A nanobody against elongation factor Ts, one variant at a time

The surface of elongation factor Ts that this nanobody covered was built around a helix carrying a methionine and a pair of alanines. Beside the helix lay a loop with a histidine and a phenylalanine, a second, more polar loop, and the tail of the chain. No binding was measured, and every structure and outcome here is a computed prediction.

Target sequence: MKDLDKIKMLRESTSLGISDCKNALKESDGDFSKALELLKKKGISVMEKKKGRTASQGLIEAYIHFGGNLGAMVEVNCETDFVAKTEVFKRFVKDLAMHVAAASPKYLDKNEIKEDELKNVSDADEYIKETCLLKQAFVKDNSRTIEDYLHEVVSQTGENVVIKRFVRYSLGE

Starting nanobody: QVQLVESGGGLVQAGGSLRLSCAASGFTNRPAIMAWYRQAPGKEREWVAAIIVVHGRTKYADSVKGRFTISRDNAKNTVYLQMNSLKPEDTAVYYCYVFTGDDYWGQGTQVTVSA

Here is the predicted structure of the unmutated complex.
């Protein structure tokens, strides 16, 4: 009874298959938080398996914040124009542009941070979460990171999906 | 339900100071941007100052740099605007603004700066 509800919530949170969610919950002795963490690692493995596929289709989207004082533009690639036209993909790209404008990331991921920059911060883990797009909590749903959201899109579309680049402008910078 | 409660507006002589407050509550997600806007009679609403919450950095319109200070009480989601060296040109309705992926506006508070 409760396990069925947990499985449904795990599927909704991770977009992984029902068998994977059942196995993760079983492996975690019914602990939802542990099962969710195992499934996030599995979603990373699925994404890694699709990594390297050519992704030359996609969408460019812009977001201008109210009053025109902040804006962002993002490019997200996928493998086919079919996926580029899906509501799942379009929504992700639109959400990503708005998120970049609002959350001011410096880098896509932690591998772009120079080693000496990390040595100069008091809390490297916090700095990564503040500055790296993939590690930021999504502004409209703080329960997941942008990386979590990206993994959901990869799972739902079955294609390699890549955040190619982003820019952010703030008036007077 | 989201609530923005503004206070601190009023009439002040040129050169004087005011401190605006905005208590923000009822948000499910952490505010991403907290800001002040203003609208003078016959003009469009314009940005004055903002905090990008993820790193706490502040930004100011050129017209208020050095005179206004935006600040935030992290524990209470309260944002302040300290306005010093006020000029008649600063006369406007001042609006508190919060962004969480959705836009939220206060009702506005009148600031009038007499010559």
């Amino acid at each position: 009874m409760k396990d069925l509800d947990k499985i449904k919530m795990l599927r909704e949170s991770t977009s992984l298959g029902i068998s994977d969610c059942k196995n993760a919950l079983k492996e975690s002795d019914g602990d939802f938080s542990k099962a969710l963490e195992l499934l996030k690692k599995k979603g990373i493995s699925v994404m890694e398996k699709k990594k390297g596929r050519t992704a030359s289709q996609g969408l460019i989207e812009a977001y201008i914040h109210f009053g025109g004082n902040l804006g962002a533009m993002v490019e997200v690639n996928c493998e086919t124009d079919f996926v580029a036209k899906t509501e799942v993909f379009k929504r992700f790209v639109k959400d990503l542009a708005m998120h970049v404008a609002a959350a001011s990331p410096k880098y896509l991921d932690k591998n772009e941070i120079k080693e000496d920059e990390l040595k100069n911060v008091s809390d490297a883990d916090e700095y990564i979460k503040e500055t790296c797009l993939l590690k930021q909590a999504f502004v409209k749903d703080n329960s997941r990171t942008i990386e979590d959201y990206l993994h959901e899109v990869v799972s739902q579309t079955g294609e390699n999906v890549v955040i190619k680049r982003f820019v952010r402008y703030s008036l007077g910078e | 339900q989201v609530q923005l409660v503004e206070s601190g507006g009023g009439l002040v002589q040129a050169g004087g100071s005011l401190r605006l407050s905005c208590a923000a509550s009822g948000f499910t997600n952490r505010p991403a941007i907290m800001a002040w806007y203003r609208q003078a009679p016959g003009k469009e609403r314009e940005w004055v100052a903002a905090i990008i919450v993820v790193h706490g950095r502040t930004k100011y319109a050129d017209s208020v740099k050095g005179r206004f200070t935006i600040s935030r009480d992290n524990a209470k989601n309260t944002v302040y605007l300290q306005m010093n060296s006020l000029k008649p040109e600063d006369t406007a309705v001042y609006y508190c603004y919060v962004f969480t992926g959705d836009d939220y506006w206060g009702q506005g508070t009148q600031v009038t700066v007499s010559a």

Residues are numbered sequentially along each chain, without an antibody numbering scheme. At the start, the nanobody's CDR1 lay along target residues V139 to N142, CDR2 reached A103, S104 and the tail, and CDR3 covered H65 and the helix. Framework residues met the target's F66 and N69. Each variant was made from, and compared with, the best design so far, called the baseline.

1. With R57Y/F99L installed, the nanobody was predicted to be a far inferior binder. In the baseline, R57 of CDR2 sat near a like charge, the target's K106, while F99 of CDR3 rested against target residues H65, M98 and A102. The variant could not be placed reliably on the target. Losing the aromatic ring may have outweighed any relief from repulsion, but the pair did not separate those effects.

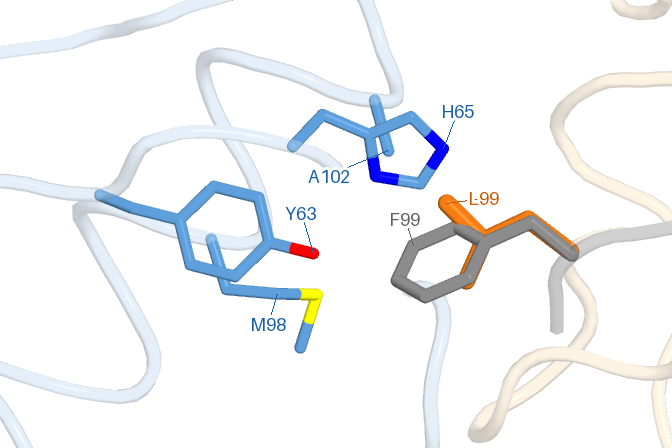
F99L laid onto the earlier design's pose beside target Y63, H65, M98 and A102, with the old side chain gray, the new one orange and target residues blue. Throughout, dashed lines are the polar contacts of just the one model drawn; the text counts only contacts that most of the models share.

2. The model's output for T58I/T100S was severely impaired binding. T58 in CDR2 had made no lasting contact, and T100 in CDR3 had only grazed the target's V139 and K140, yet the variant had no dependable binding pose. The contacts did not explain this, and neither replacement could be singled out.

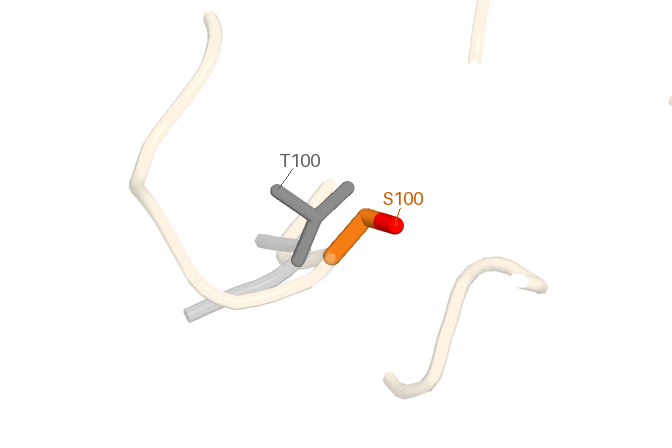
T100S, with no target residue close enough to be drawn.

3. Next came I52Y/Y97N, which gave a tighter predicted binder than the baseline. In CDR2, I52 had only brushed the target's L70, A102, S104 and R168, whereas the longer tyrosine settled against L70. In CDR3, N97 gave up the hydrogen bond from Y97 to target H65, and the nanobody's H55 also lost its bond to target S104. Better packing may have paid for those losses, though the credit could not yet be assigned. Both replacements were carried forward.

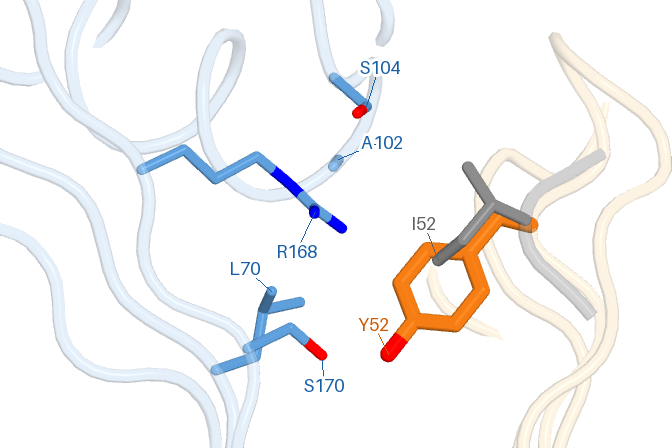
I52Y with target L70, A102, S104, R168 and S170.

4. With F99Y in place, the nanobody was expected to bind far less well, and no credible pose emerged. The replacement added only a hydroxyl to the CDR3 ring that lay against the target's H65, M98 and A102. That largely nonpolar patch plausibly had neither room nor a hydrogen-bonding partner for it.

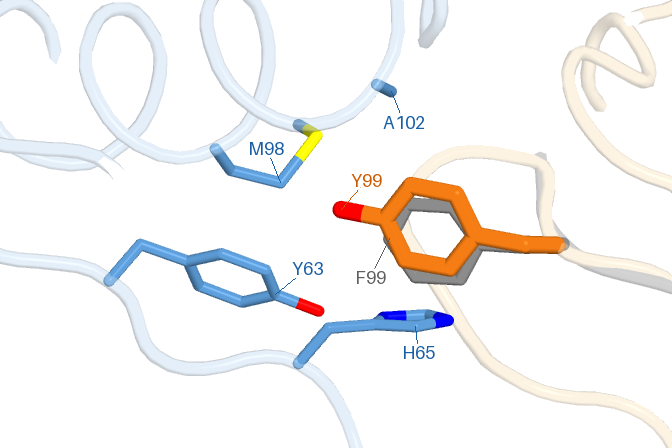
F99Y laid onto the earlier design's pose, with target Y63, H65, M98 and A102.

5. For Y52H, the model returned impaired binding. Where tyrosine had leaned on the target's L70, histidine made only glancing contact with L70, A101, A102 and R168. Its CDR2 neighbors suffered too, V54 leaving target A103 and H55 leaving target E130. The smaller, more polar ring seemed a poor substitute beside a leucine.

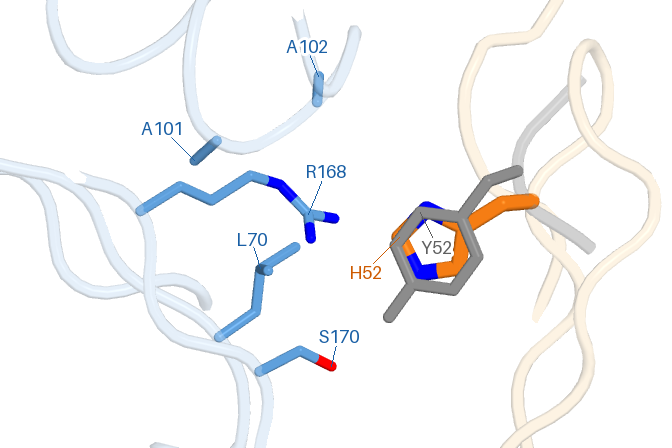
Y52H with target L70, A101, A102, R168 and S170.

6. Y52S was evaluated next, and the result was a looser predicted binder than the baseline. Serine held no steady contact at all, and the nanobody's I33 and V54 came away from target H65 and A103, respectively. A hydroxyl alone apparently could not replace tyrosine, whose reach may have helped seat the surrounding residues.

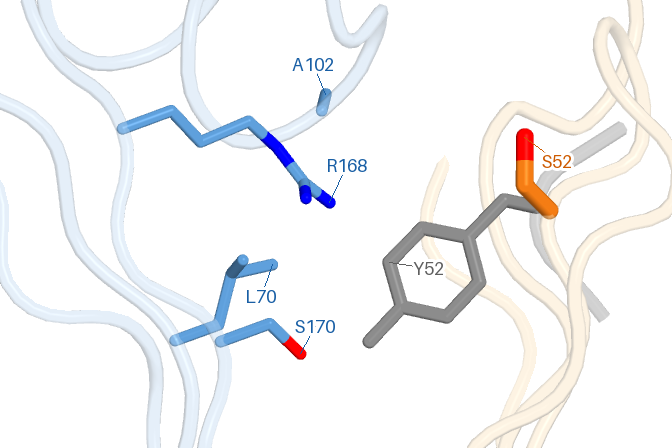
Y52S with target L70, A102, R168 and S170.

7. Carrying V54Y, the nanobody was predicted to be a superior binder. Valine at this CDR2 position had touched the target's A103 and E130. Tyrosine spread across H99, A103, Q136, A137 and V139 and hydrogen-bonded to the backbone of A137. Bridging the target's helix and its neighboring loop was a likely source of the gain, and Y54 joined the baseline.

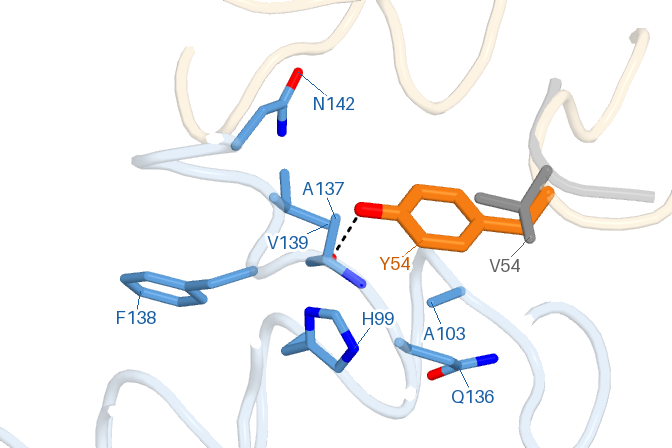
V54Y with target H99, A103, Q136, A137, F138, V139 and N142.

8. The computed result for Y52I, a return to the starting residue, was greatly impaired binding. Both side chains only skimmed the target around L70, A102 and R168 in this setting, so direct contacts explained little. However, the nanobody's Y54 lost its packing with target H99 and A137, and H55 lost target E130. This suggested that Y52 helped position CDR2 and had contributed to the gain in variant 3.

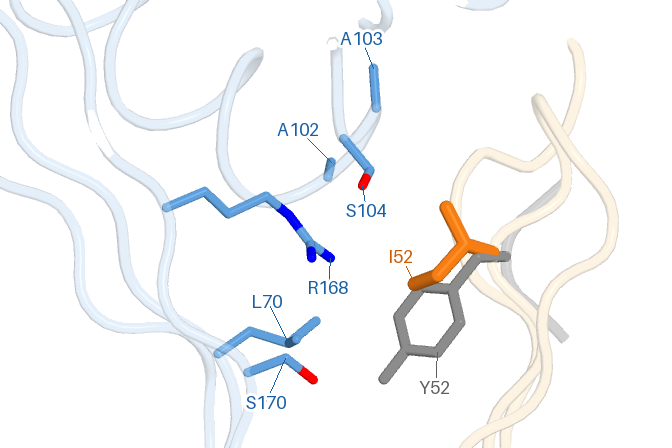
Y52I with target L70, A102, A103, S104, R168 and S170.

9. The replacement under test was D103M, and it yielded a tighter binder in the prediction. The CDR3 aspartate had hardly reached the target's H65 and F66, while methionine nestled against F66. A flexible, nonpolar side chain presumably suited that aromatic ring better than a carboxylate, which is costly to shield from water. M103 was kept.

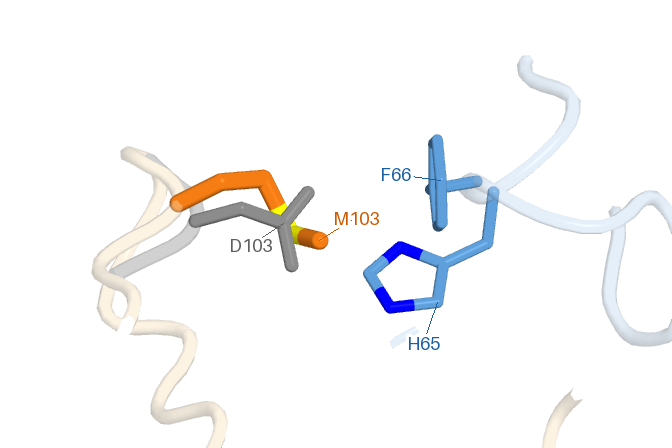
D103M with target H65 and F66.

10. With I33H introduced, the nanobody was modelled as a far poorer binder. I33 in CDR1 had fitted against the target's H65 and A102, the same residues that the nanobody's F99 touched. With histidine there, no trustworthy complex was found. A flat, polar ring probably fitted badly in a space suited to a branched hydrocarbon.

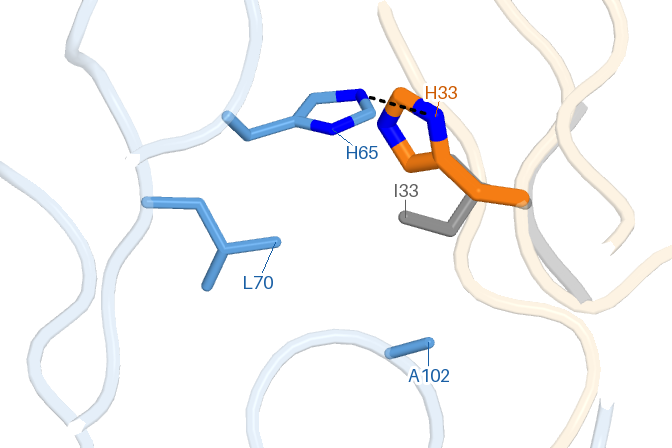
I33H with target H65, L70 and A102.

11. Model output for Y54I/G101A showed sharply impaired binding, and the pose became uncertain. Y54 had supplied broad packing and the hydrogen bond to the backbone of target A137, a bond isoleucine cannot make. G101 in CDR3 had lain just within reach of target M98, V139 and K140, where a methyl group might crowd the interface or restrict the loop. Either replacement could have been responsible.

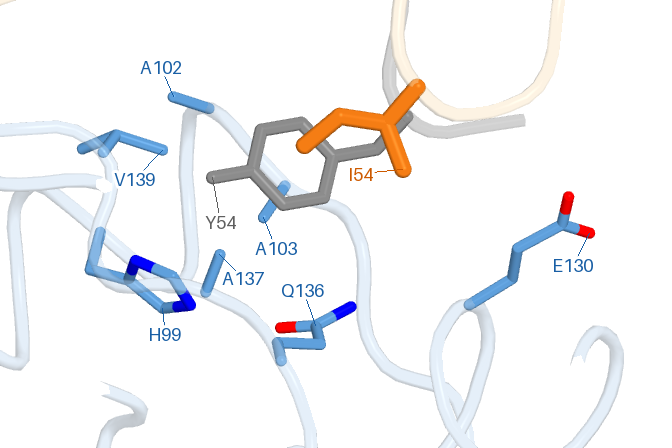
Y54I with target H99, A102, A103, E130, Q136, A137 and V139.

12. K59P came next, and the resulting nanobody was predicted to bind more tightly than the baseline. At the end of CDR2, lysine had hydrogen-bonded to target S170 and the backbone of L171, and lain against E173. Proline gave up those bonds and rested on G172 and E173. Meanwhile, the nanobody's W47 gained target L171, and Y52 met L70 again and hydrogen-bonded to S170. The compact ring may have let the tail settle closer. P59 entered the baseline.

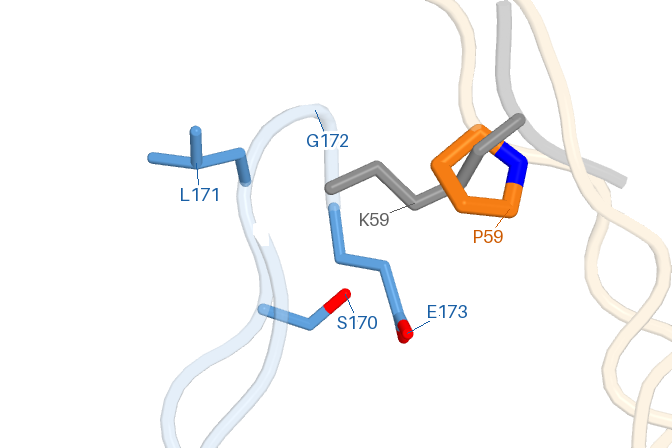
K59P with target S170, L171, G172 and E173.

13. With N29D/A32F installed in CDR1, a far inferior binder was predicted. N29 had hydrogen-bonded to the backbone of target K140 and N142, but aspartate, lacking the amide donor, kept no stable contact. F32 added target M98 and A102 to the V139 contact that alanine had made. Elsewhere, the nanobody's R30 traded its backbone bond to N142 for a side-chain bond, F99 gained target Y63, and Y52 and Y54 lost target E173 and H99, respectively. Losing the polar anchor or wedging in a large ring could each have done the harm.

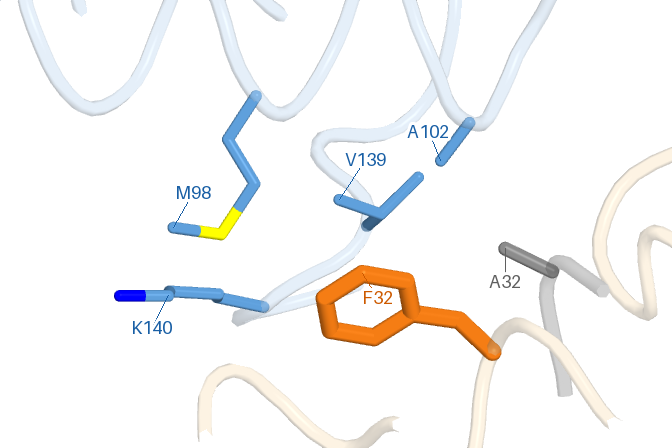
A32F with target M98, A102, V139 and K140.

14. For Y54L, the model reported essentially unaltered binding. Leucine touched target E130 and Q136, giving up much of tyrosine's footprint and its bond to A137. In exchange, the nanobody's Y52 gained packing with target R168 and S170, and H55 switched its hydrogen bond from target S104 to the backbone of A103. CDR2 appeared able to compensate, so the tyrosine's bond was not indispensable. The baseline kept Y54.

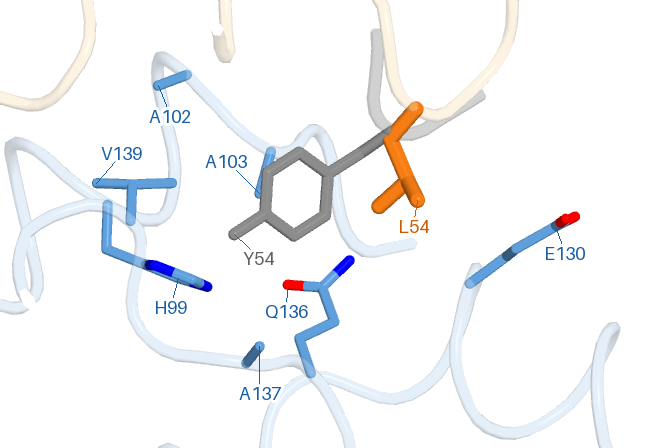
Y54L with target H99, A102, A103, E130, Q136, A137 and V139.

15. The pair evaluated here was Y54W/F99S, and it gave a much looser predicted binder, with no reliable placement on the target. Tryptophan brought extra bulk to the site between target H99 and V139, while serine removed the ring that had covered H65, M98 and A102. Given variant 4, the change at nanobody position 99 was a reasonable suspect, but tryptophan was never tested alone.

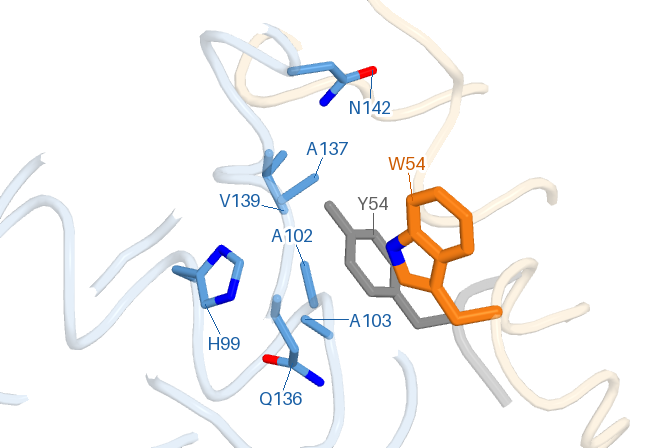
Y54W laid onto the earlier design's pose, with target H99, A102, A103, Q136, A137, V139 and N142.

16. With F99L on its own, the nanobody was expected to be an inferior binder. Leucine remained beside the target's H65, M98 and A102 but touched them only lightly. The nanobody's G101 gained a backbone-to-backbone hydrogen bond with target V139, while Y54 lost target H99. Being hydrophobic was apparently not enough here, and the patch seemed to need phenylalanine's broad face.

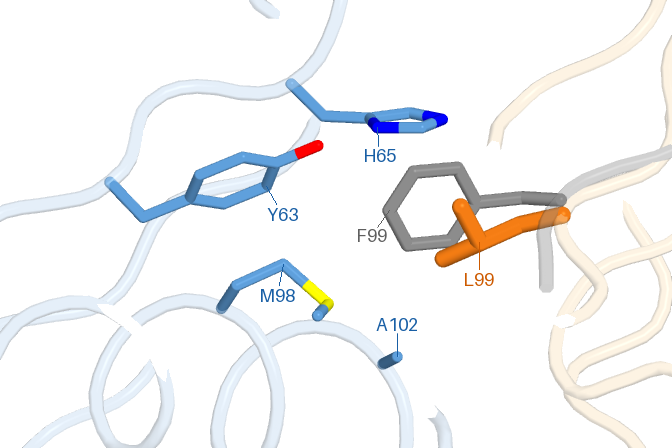
F99L with target Y63, H65, M98 and A102.

17. The prediction for T100Y was heavily impaired binding, without a convincing pose. Threonine had barely reached the target's V139 and K140, so lost contacts offered little explanation. Since variant 2 had also changed this residue, T100 may have helped shape CDR3 next to F99, although that remained a guess.

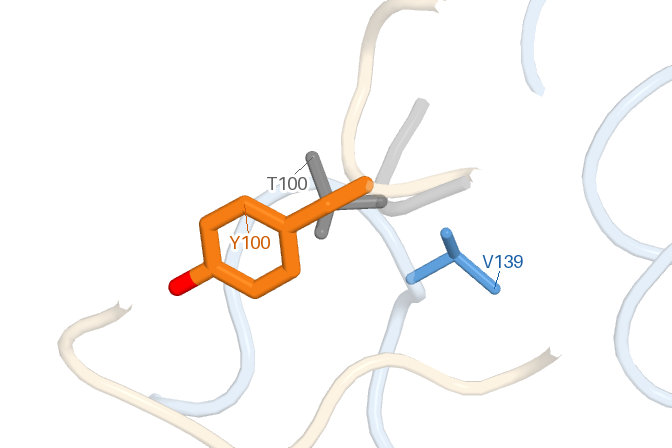
T100Y laid onto the earlier design's pose, with target V139.

The best design overall was variant 12, which carried I52Y/V54Y/K59P/Y97N/D103M. It was predicted to bind far better than the starting nanobody, with a confidently modelled interface.

Final nanobody: QVQLVESGGGLVQAGGSLRLSCAASGFTNRPAIMAWYRQAPGKEREWVAAIYVYHGRTPYADSVKGRFTISRDNAKNTVYLQMNSLKPEDTAVYYCNVFTGDMYWGQGTQVTVSA

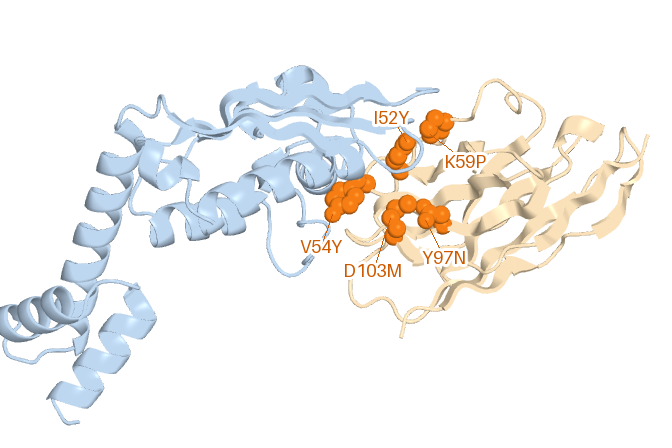
The whole final complex, with the target pale blue, the nanobody pale orange and the side chains that differ from the start as orange spheres.

Against this target, the predictions favored a closely fitted nonpolar center. The nanobody's F99 and I33 covered target H65 and A102, with F99 also reaching M98, and the best results kept phenylalanine and isoleucine there. Target F66 was better served by methionine than aspartate at nanobody position 103, alongside framework residues Y37 and W105.

In CDR2, the predictions favored tyrosine at 52, against target L70 and hydrogen-bonded to S170. Position 54 did well with tyrosine spanning the helix and the loop at Q136 to V139, though leucine did about as well. Proline at 59 suited the target's tail. At the other edge, the best design retained the hydrogen bonds from the nanobody's N29 and R30 to the target loop at K140 to N142.

The changes to avoid, by these predictions, were a smaller or hydroxylated side chain at nanobody position 99, histidine at 33, and histidine, serine or isoleucine at 52. Lightly engaged positions also called for caution, since tyrosine at 100 was enough to lose the modelled pose.